Designing a minibinder against FabZ

The target, 3-hydroxyacyl-[acyl-carrier-protein] dehydratase FabZ from Alphaproteobacteria: MNEINLDYNQILNLIPHRLPFLLIDKVENLIPDKSAIGIKSVTATEPHFAGHFPNYPVMPGVLIVEAMAQTAGCLVSYTEGYGTKKSSDGKLVYFASIDSAKFRKPVRPGEILNLHIEKLRGRGSLWKFSGYAKVNNQTVAECVFSAMIVDAGK

The starting binder, 64 residues long: SGVLSEYDMYFFRFYFRLAKEQGDVELARQTAALSRRFIMMFGEENEEAQELLKAMDEWIEENS

The two are predicted to dock like this:
């Protein structure tokens, strides 16, 4: 079986996010309509670690969920064929809801997040995902969320 | 339940301050959009988060 991996430039074609809020570096082991693994290197140079955190910089939980969402966006866009010959602003993955989120361990600079995304169900423009994030093969966060595919305006 | 931690709130405040310091309205818009999404997604009332979001919306309106 050929593995589907997306480099950074391919991600730019699949989702509209850009720095500083484009969080994922690459996608690995993408299985259309099923699953994908987003990769995020957490580095001390990220702007939200600049300035002062009380002694211990920790990646905000909302960013971990956002990184899962961007990985899901890549899965949706790749599965549906978006972004192959269209601009990245043709379709958007819009979050409709978060059903649950649990943060088990803090995530710090120097760590690499493996963002495992699985499609639970999808009908037309509404998709539901299960996500979990791992660092050193240990689960640090879990999330269940729904997303909607919408057309970007002109 | 309280999914928004003090680290999440620090993130929103940090990027709003950065946007103001640089006059970067687009960064403020992105920060406000992300904040609103998580407030809506978790379904809880967080007065500090609501006040921050209001401040961001007002600054964006004044500087757009």
């Amino acid at each position: 079986m050929n593995e589907i991996n997306l480099d950074y430039n391919q991600i730019l074609n699949l989702i509209p996010h850009r720095l500083p809020f484009l969080l994922i570096d690459k996608v690995e082991n993408l299985i259309p309509d099923k699953s994908a693994i987003g990769i995020k290197s957490v580095t001390a140079t990220e702007p939200h670690f600049a300035g002062h955190f009380p002694n211990y910089p920790v990646m905000p939980g909302v960013l971990i969920v956002e990184a899962m969402a961007q990985t899901a966006g890549c899965l949706v866009s790749y599965t549906e064929g978006y972004g192959t010959k269209k601009s990245s602003d043709g379709k958007l993955v819009y979050f409709a809801s978060i059903d649950s989120a649990k943060f088990r361990k803090p995530v710090r600079p120097g760590e690499i997040l493996n963002l495992h995304i699985e499609k639970l169900r999808g009908r037309g423009s509404l998709w539901k995902f299960s996500g979990y994030a791992k660092v050193n093969n240990q689960t640090v966060a879990e999330c269940v969320f729904s997303a909607m595919i919408v057309d970007a305006g002109k | 339940s309280g999914v928004l931690s003090e680290y999440d709130m620090y993130f929103f405040r940090f990027y709003f301050r950065l946007a103001k310091e640089q006059g970067d309205v687009e960064l403020a818009r992105q920060t406000a959009a992300l904040s609103r999404r998580f407030i809506m997604m978790f379904g809880e009332e967080n007065e500090e988060a609501q006040e921050l979001l209001k401040a961001m919306d007002e600054w964006i309106e004044e500087n757009s």

Two binder helices covered the site. The first lay against the target's P20 and F21, a stretch from P47 to F53, and another from V58 to L63. The second ran from that same P20 and F21, past the target's acidic E66, to a strand carrying F95, S97 and I98. All structures and changes in binding described here were predicted by computation, and none was measured.

The first design made Y7->F + F38->V. Binder Y7 had rested on the target's F53 and V58, and binder F38 on its V62, V65 and I98. The pair was computed to be unfavorable and was dropped. No reliable placement of the binder emerged. A smaller side chain at 38 may have left hydrophobic surface uncovered, but the missing hydroxyl at 7 could also have mattered.

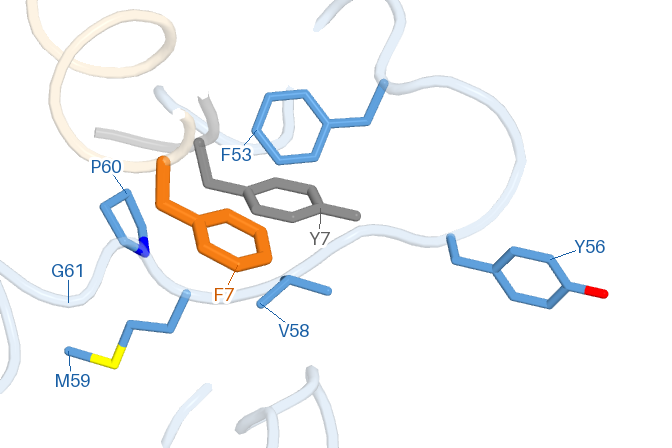
Y7->F, overlaid on the earlier pose near target F53 and V58, with the old side chain gray, the new one orange and target residues blue. These views use one predicted model apiece and draw its polar contacts as dashes; the discussion ignores those that don't recur across predictions.

Y7->N changed the same tyrosine alone, removing its ring from target F53 and V58. This was computed to be favorable and became the best design so far. The asparagine touched target H52 and P60 and hydrogen-bonded to the backbone of V58. A short amide probably suited this loop because it could pair with an exposed main-chain group.

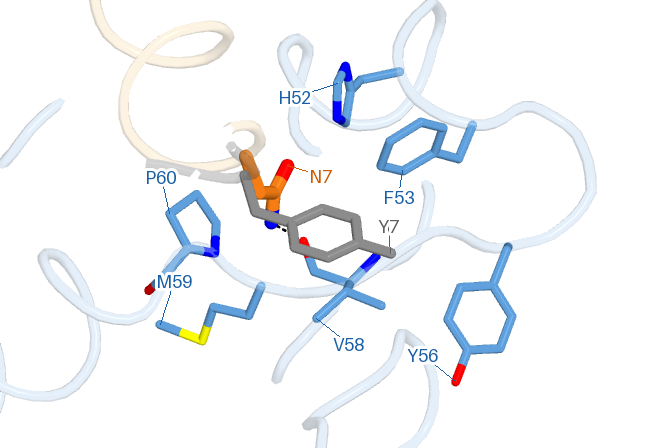
Y7->N beside target H52, F53, V58 and P60.

With N7 in place, R37->H replaced an arginine that formed a salt bridge with target E66 and leaned on target F95. The substitution was computed to be strongly unfavorable, so arginine stayed. The complex could not be modelled with confidence. Histidine is shorter and mostly uncharged, and likely could not maintain the bridge.

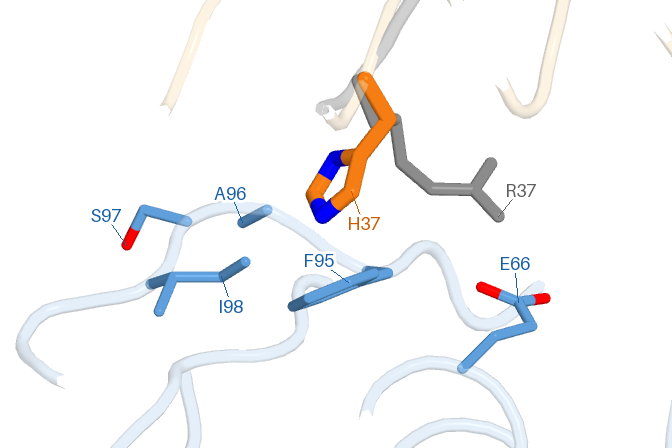
R37->H, overlaid on the earlier pose near target E66 and F95.

F14->D + F38->D exchanged two binder rings for acids. The first had covered target P47 and H48, the second target V62, V65, F95 and I98. Computed to be highly unfavorable, the design was discarded. It had no dependable pose. Burying charge against hydrophobic surface is costly, and target E66 may have repelled the aspartate at 38, though the two effects were not separated.

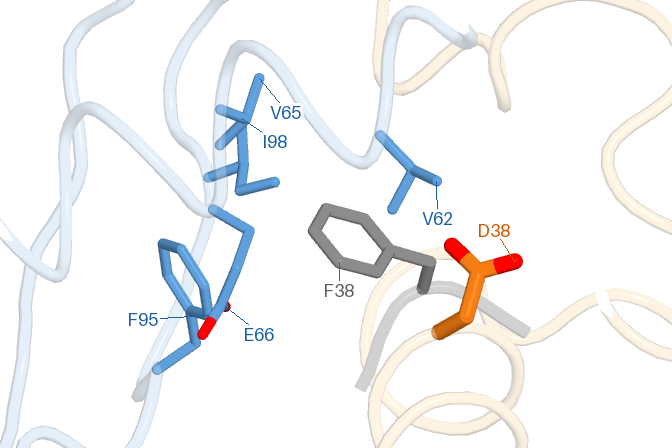
F38->D among target V62, V65, E66, F95 and I98.

In N7->Y + F11->M, tyrosine returned in place of the asparagine bonded to the target's V58 backbone, and methionine replaced a ring seated among target F21, H48, P60 and L63. The result was computed to be strongly unfavorable and was not kept. Its placement was uncertain. Undoing the earlier gain probably contributed, and flexible methionine may have filled the pocket less well than a flat ring.

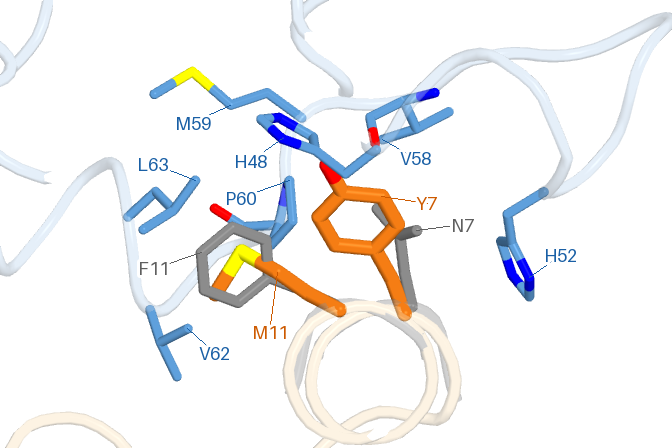
N7->Y + F11->M, overlaid on the earlier pose near target H48, V58, P60 and L63.

N7->Y + Q30->M paired the same reversal with replacement of a glutamine lying on target F21. This too was computed to be unfavorable by a wide margin, leaving the Y7->N design in place. There were no trustworthy contacts to inspect. Losing the asparagine's hydrogen bond was a plausible cause, and the pairing said little about methionine itself.

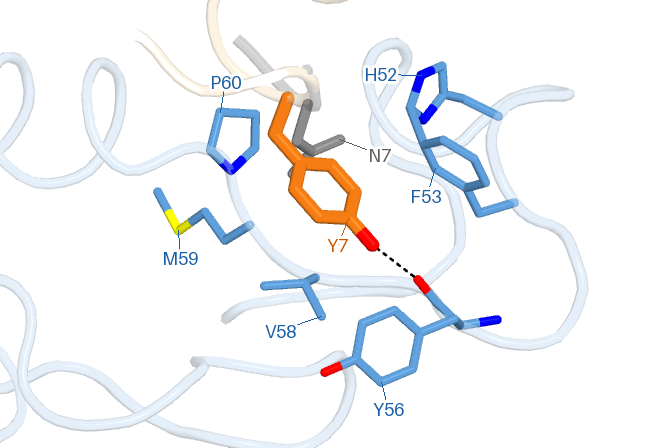
N7->Y beside target H52, F53, V58 and P60.

G2->A + S5->D altered two residues in the binder's opening loop, neither in steady contact with the target. The combination was computed to be favorable, and both substitutions were carried forward. Binder A2 only grazed target F103 and binder D5 made no lasting contact, but the unchanged V3 beside them now settled on F103. Alanine may have stiffened the loop, or aspartate may have stabilized the start of the first helix, where negative charge is often welcome.

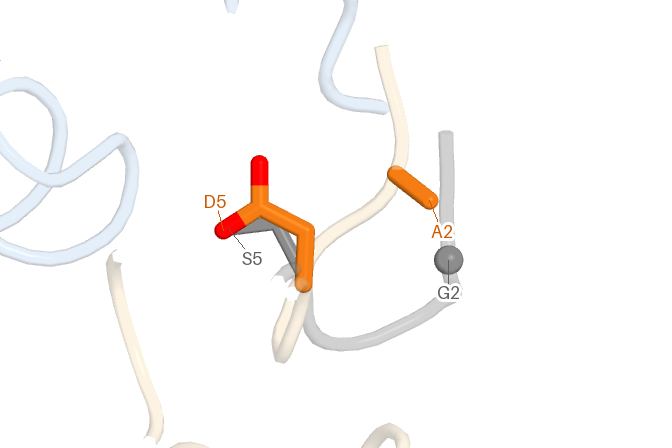
G2->A + S5->D, with the old binder overlaid on the new pose and no target residue near enough to draw.

Next came T31->Y + R37->V. The threonine had just brushed target F21, while the arginine still bridged to target E66. The design was computed to be unfavorable and was set aside. Tyrosine lay on F21 and valine on target F95, S97 and I98, but the binder shifted, gaining some contacts and losing others, including that of its V3 with target F103. The added packing apparently did not repay the lost salt bridge.

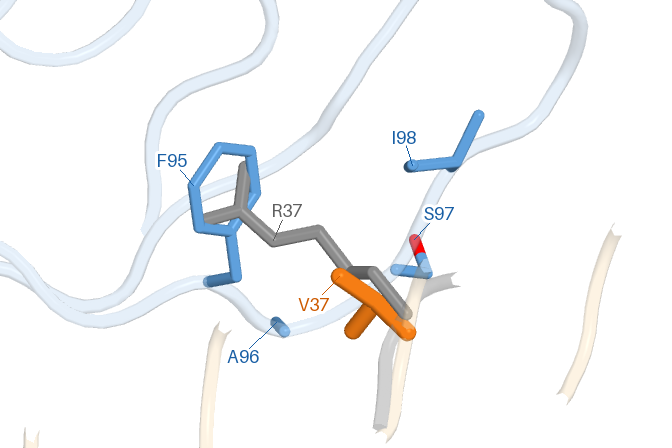
R37->V near target F95, S97 and I98, with the old binder overlaid on the new pose.

N7->S + L27->W involved both helices. In the best design so far, the asparagine now hydrogen-bonded to target H52 and touched V58, and the leucine sat on target P20 and F21. The change was computed to be very unfavorable and was abandoned. No convincing bound arrangement was found. Serine may have been too short for the hydrogen bond, or tryptophan too bulky for the leucine's place.

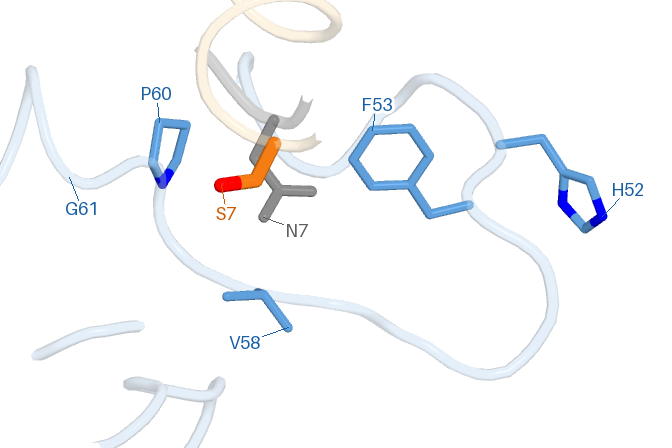
N7->S beside target H52, V58 and P60.

Y10->I + F14->Y changed binder rings that had rested on target G51 and H52, and on target P47 and H48, respectively. Together they were computed to be strongly unfavorable, and neither was retained. Isoleucine touched target F53 instead, while the new tyrosine met target P47 and A50. Binder Y15 also lost its hydrogen bond to target H48, and binder V3 left target F103. Poorer aromatic packing on the two histidines was one possible explanation.

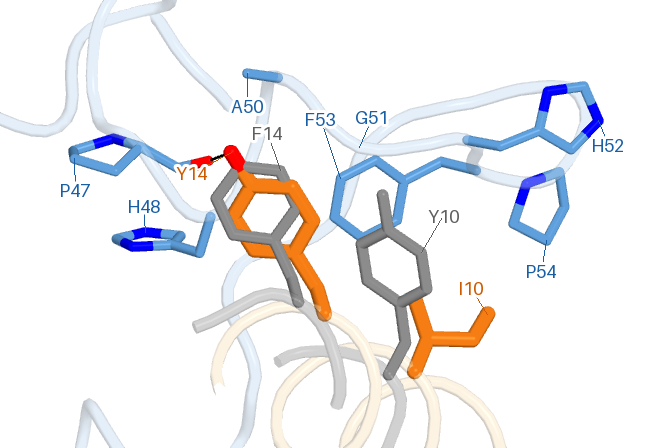
Y10->I + F14->Y along target P47, H48, A50, H52 and F53.

R37->L, made alone, put a hydrophobic side chain where arginine had met target E66 and F95. It was computed to be unfavorable, and arginine again remained. Leucine reached target V62, V65, E66, F95 and I98, yet the pose moved and binder D8 lost its hydrogen bond to the backbone of target G61. Broader packing seemed a poor exchange for a charge pair that may also have held the binder in register.

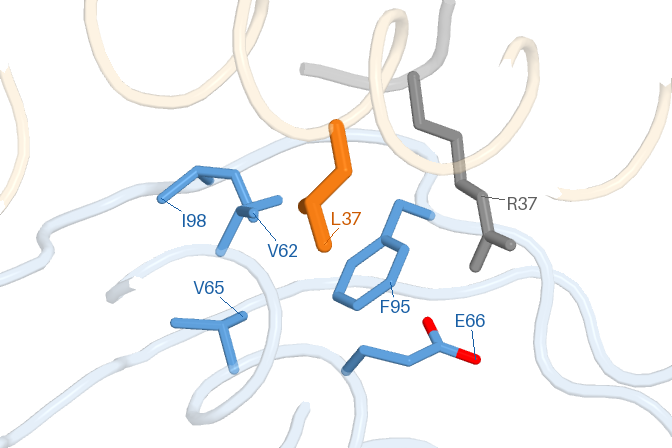
R37->L among target V62, V65, E66, F95 and I98.

N7->V + M41->F replaced the asparagine bonded to target H52 and a methionine lying across target F95, S97 and I98. This design was computed to be unfavorable and went no further. Valine touched target H52, V58 and P60, and phenylalanine added target A96 to the methionine's contacts. Valine's side chain cannot hydrogen-bond, which may explain the loss, although binder V3 also slipped off target F103.

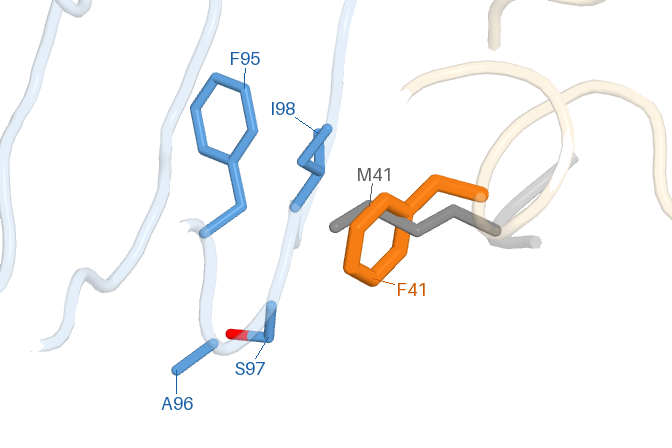
M41->F against target F95, A96, S97 and I98.

L18->K + Q30->M changed a binder leucine with no steady target contact and the glutamine on target F21. The pair was computed to be favorable, giving a new best design so far. Methionine covered both P20 and F21 of the target, and lysine found no steady partner. Elsewhere, binder F38 gained contact with target E66, while binder Y15 let go of target H48. Methionine plausibly suited the nonpolar patch and lysine the solvent, but neither could be credited alone.

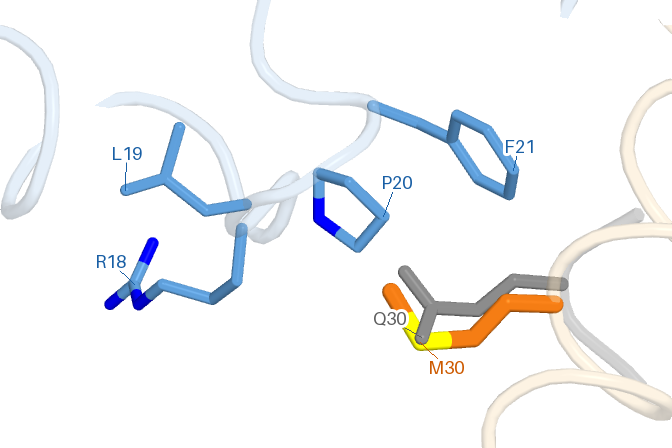
Q30->M beside target R18, L19, P20 and F21.

D24->N + F38->Y altered a binder loop residue without stable target contacts and the ring lying on target V62, V65, E66, F95 and I98. The effect was computed to be roughly neutral, so neither substitution was adopted. Asparagine stayed clear of the target, while tyrosine kept the ring's contacts and hydrogen-bonded to the side chain and backbone of E66. Those bonds may only have offset the cost of taking a hydroxyl out of water.

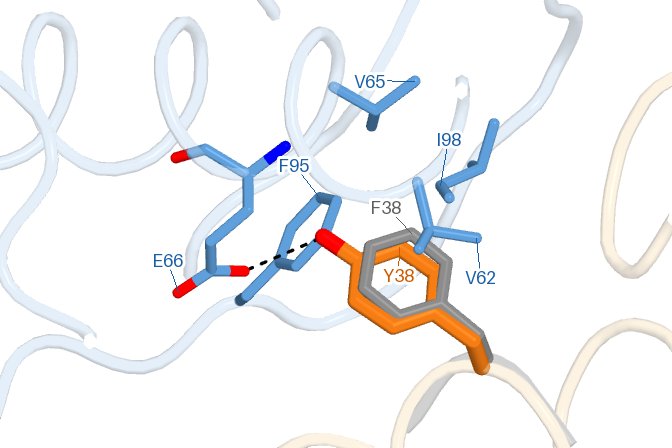
F38->Y among target V62, V65, E66, F95 and I98.

T31->V + R37->Y replaced a threonine now resting on target F21 and the arginine paired with target E66. The outcome was computed to be strongly unfavorable, and both were rejected. The binder could not be placed reliably. Loss of the positive charge was the likely cause, as with the other replacements at 37, though valine may have contributed.

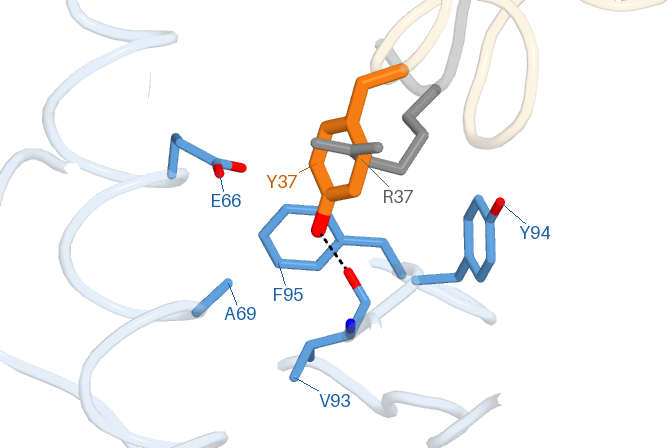
R37->Y near target E66, Y94 and F95.

S1->W + F11->H changed the binder's first residue, which had no steady partner, and the ring enclosed by target F21, H48, P60 and L63. This was computed to be highly unfavorable and was not carried forward. With no credible pose, the reason remained uncertain, but polar histidine probably suited that largely hydrophobic pocket poorly. The tryptophan's share was unknown.

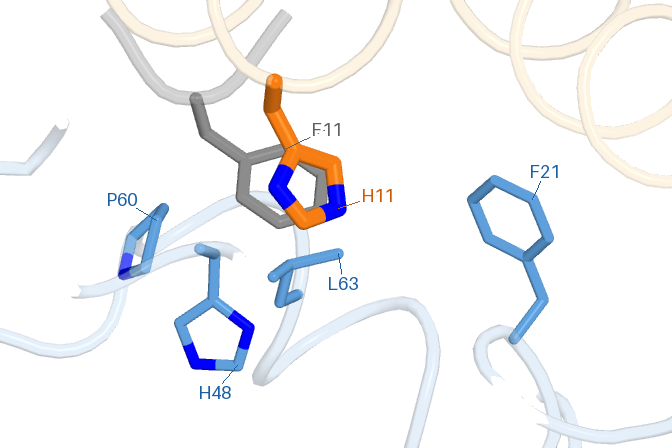
F11->H among target F21, H48, P60 and L63.

The best design overall carried G2->A + S5->D + Y7->N + L18->K + Q30->M. It was computed to be far more favorable than the start, with a confidently predicted interface.

Its sequence: SAVLDENDMYFFRFYFRKAKEQGDVELARMTAALSRRFIMMFGEENEEAQELLKAMDEWIEENS

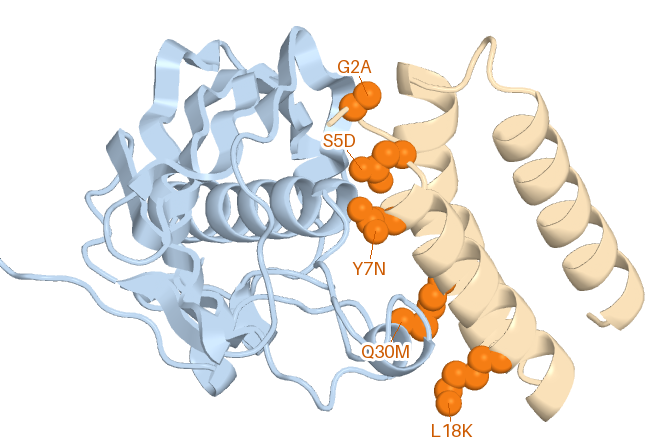
The whole final complex, with the target pale blue, the binder pale orange and side chains that differ from the start as orange spheres.

Against this target, the predictions favor a hydrophobic face with a few well-placed polar groups. On the binder's first helix, that means asparagine at 7 to hydrogen-bond with the target loop around H52 and V58, phenylalanine at 11 in the pocket formed by target F21, H48, P60 and L63, and the original Y10 and F14 against the target's histidines. Binder D8 bonded to the backbone of target G61 and V62, but was never varied.

On the second helix, they favor arginine at 37 opposite target E66, phenylalanine or tyrosine at 38 over target V62, V65 and I98, leucine at 27 and methionine at 30 on target P20 and F21, and methionine at 41 along the target strand. Binder A2, D5 and K18 accompanied gains while making little or no contact. The predictions disfavor removing the charge at 37, even for more packing. Less certainly, because these substitutions came in pairs, they also disfavor acids at 14 and 38, replacing the phenylalanine at 11, and extra bulk at 27 or 41.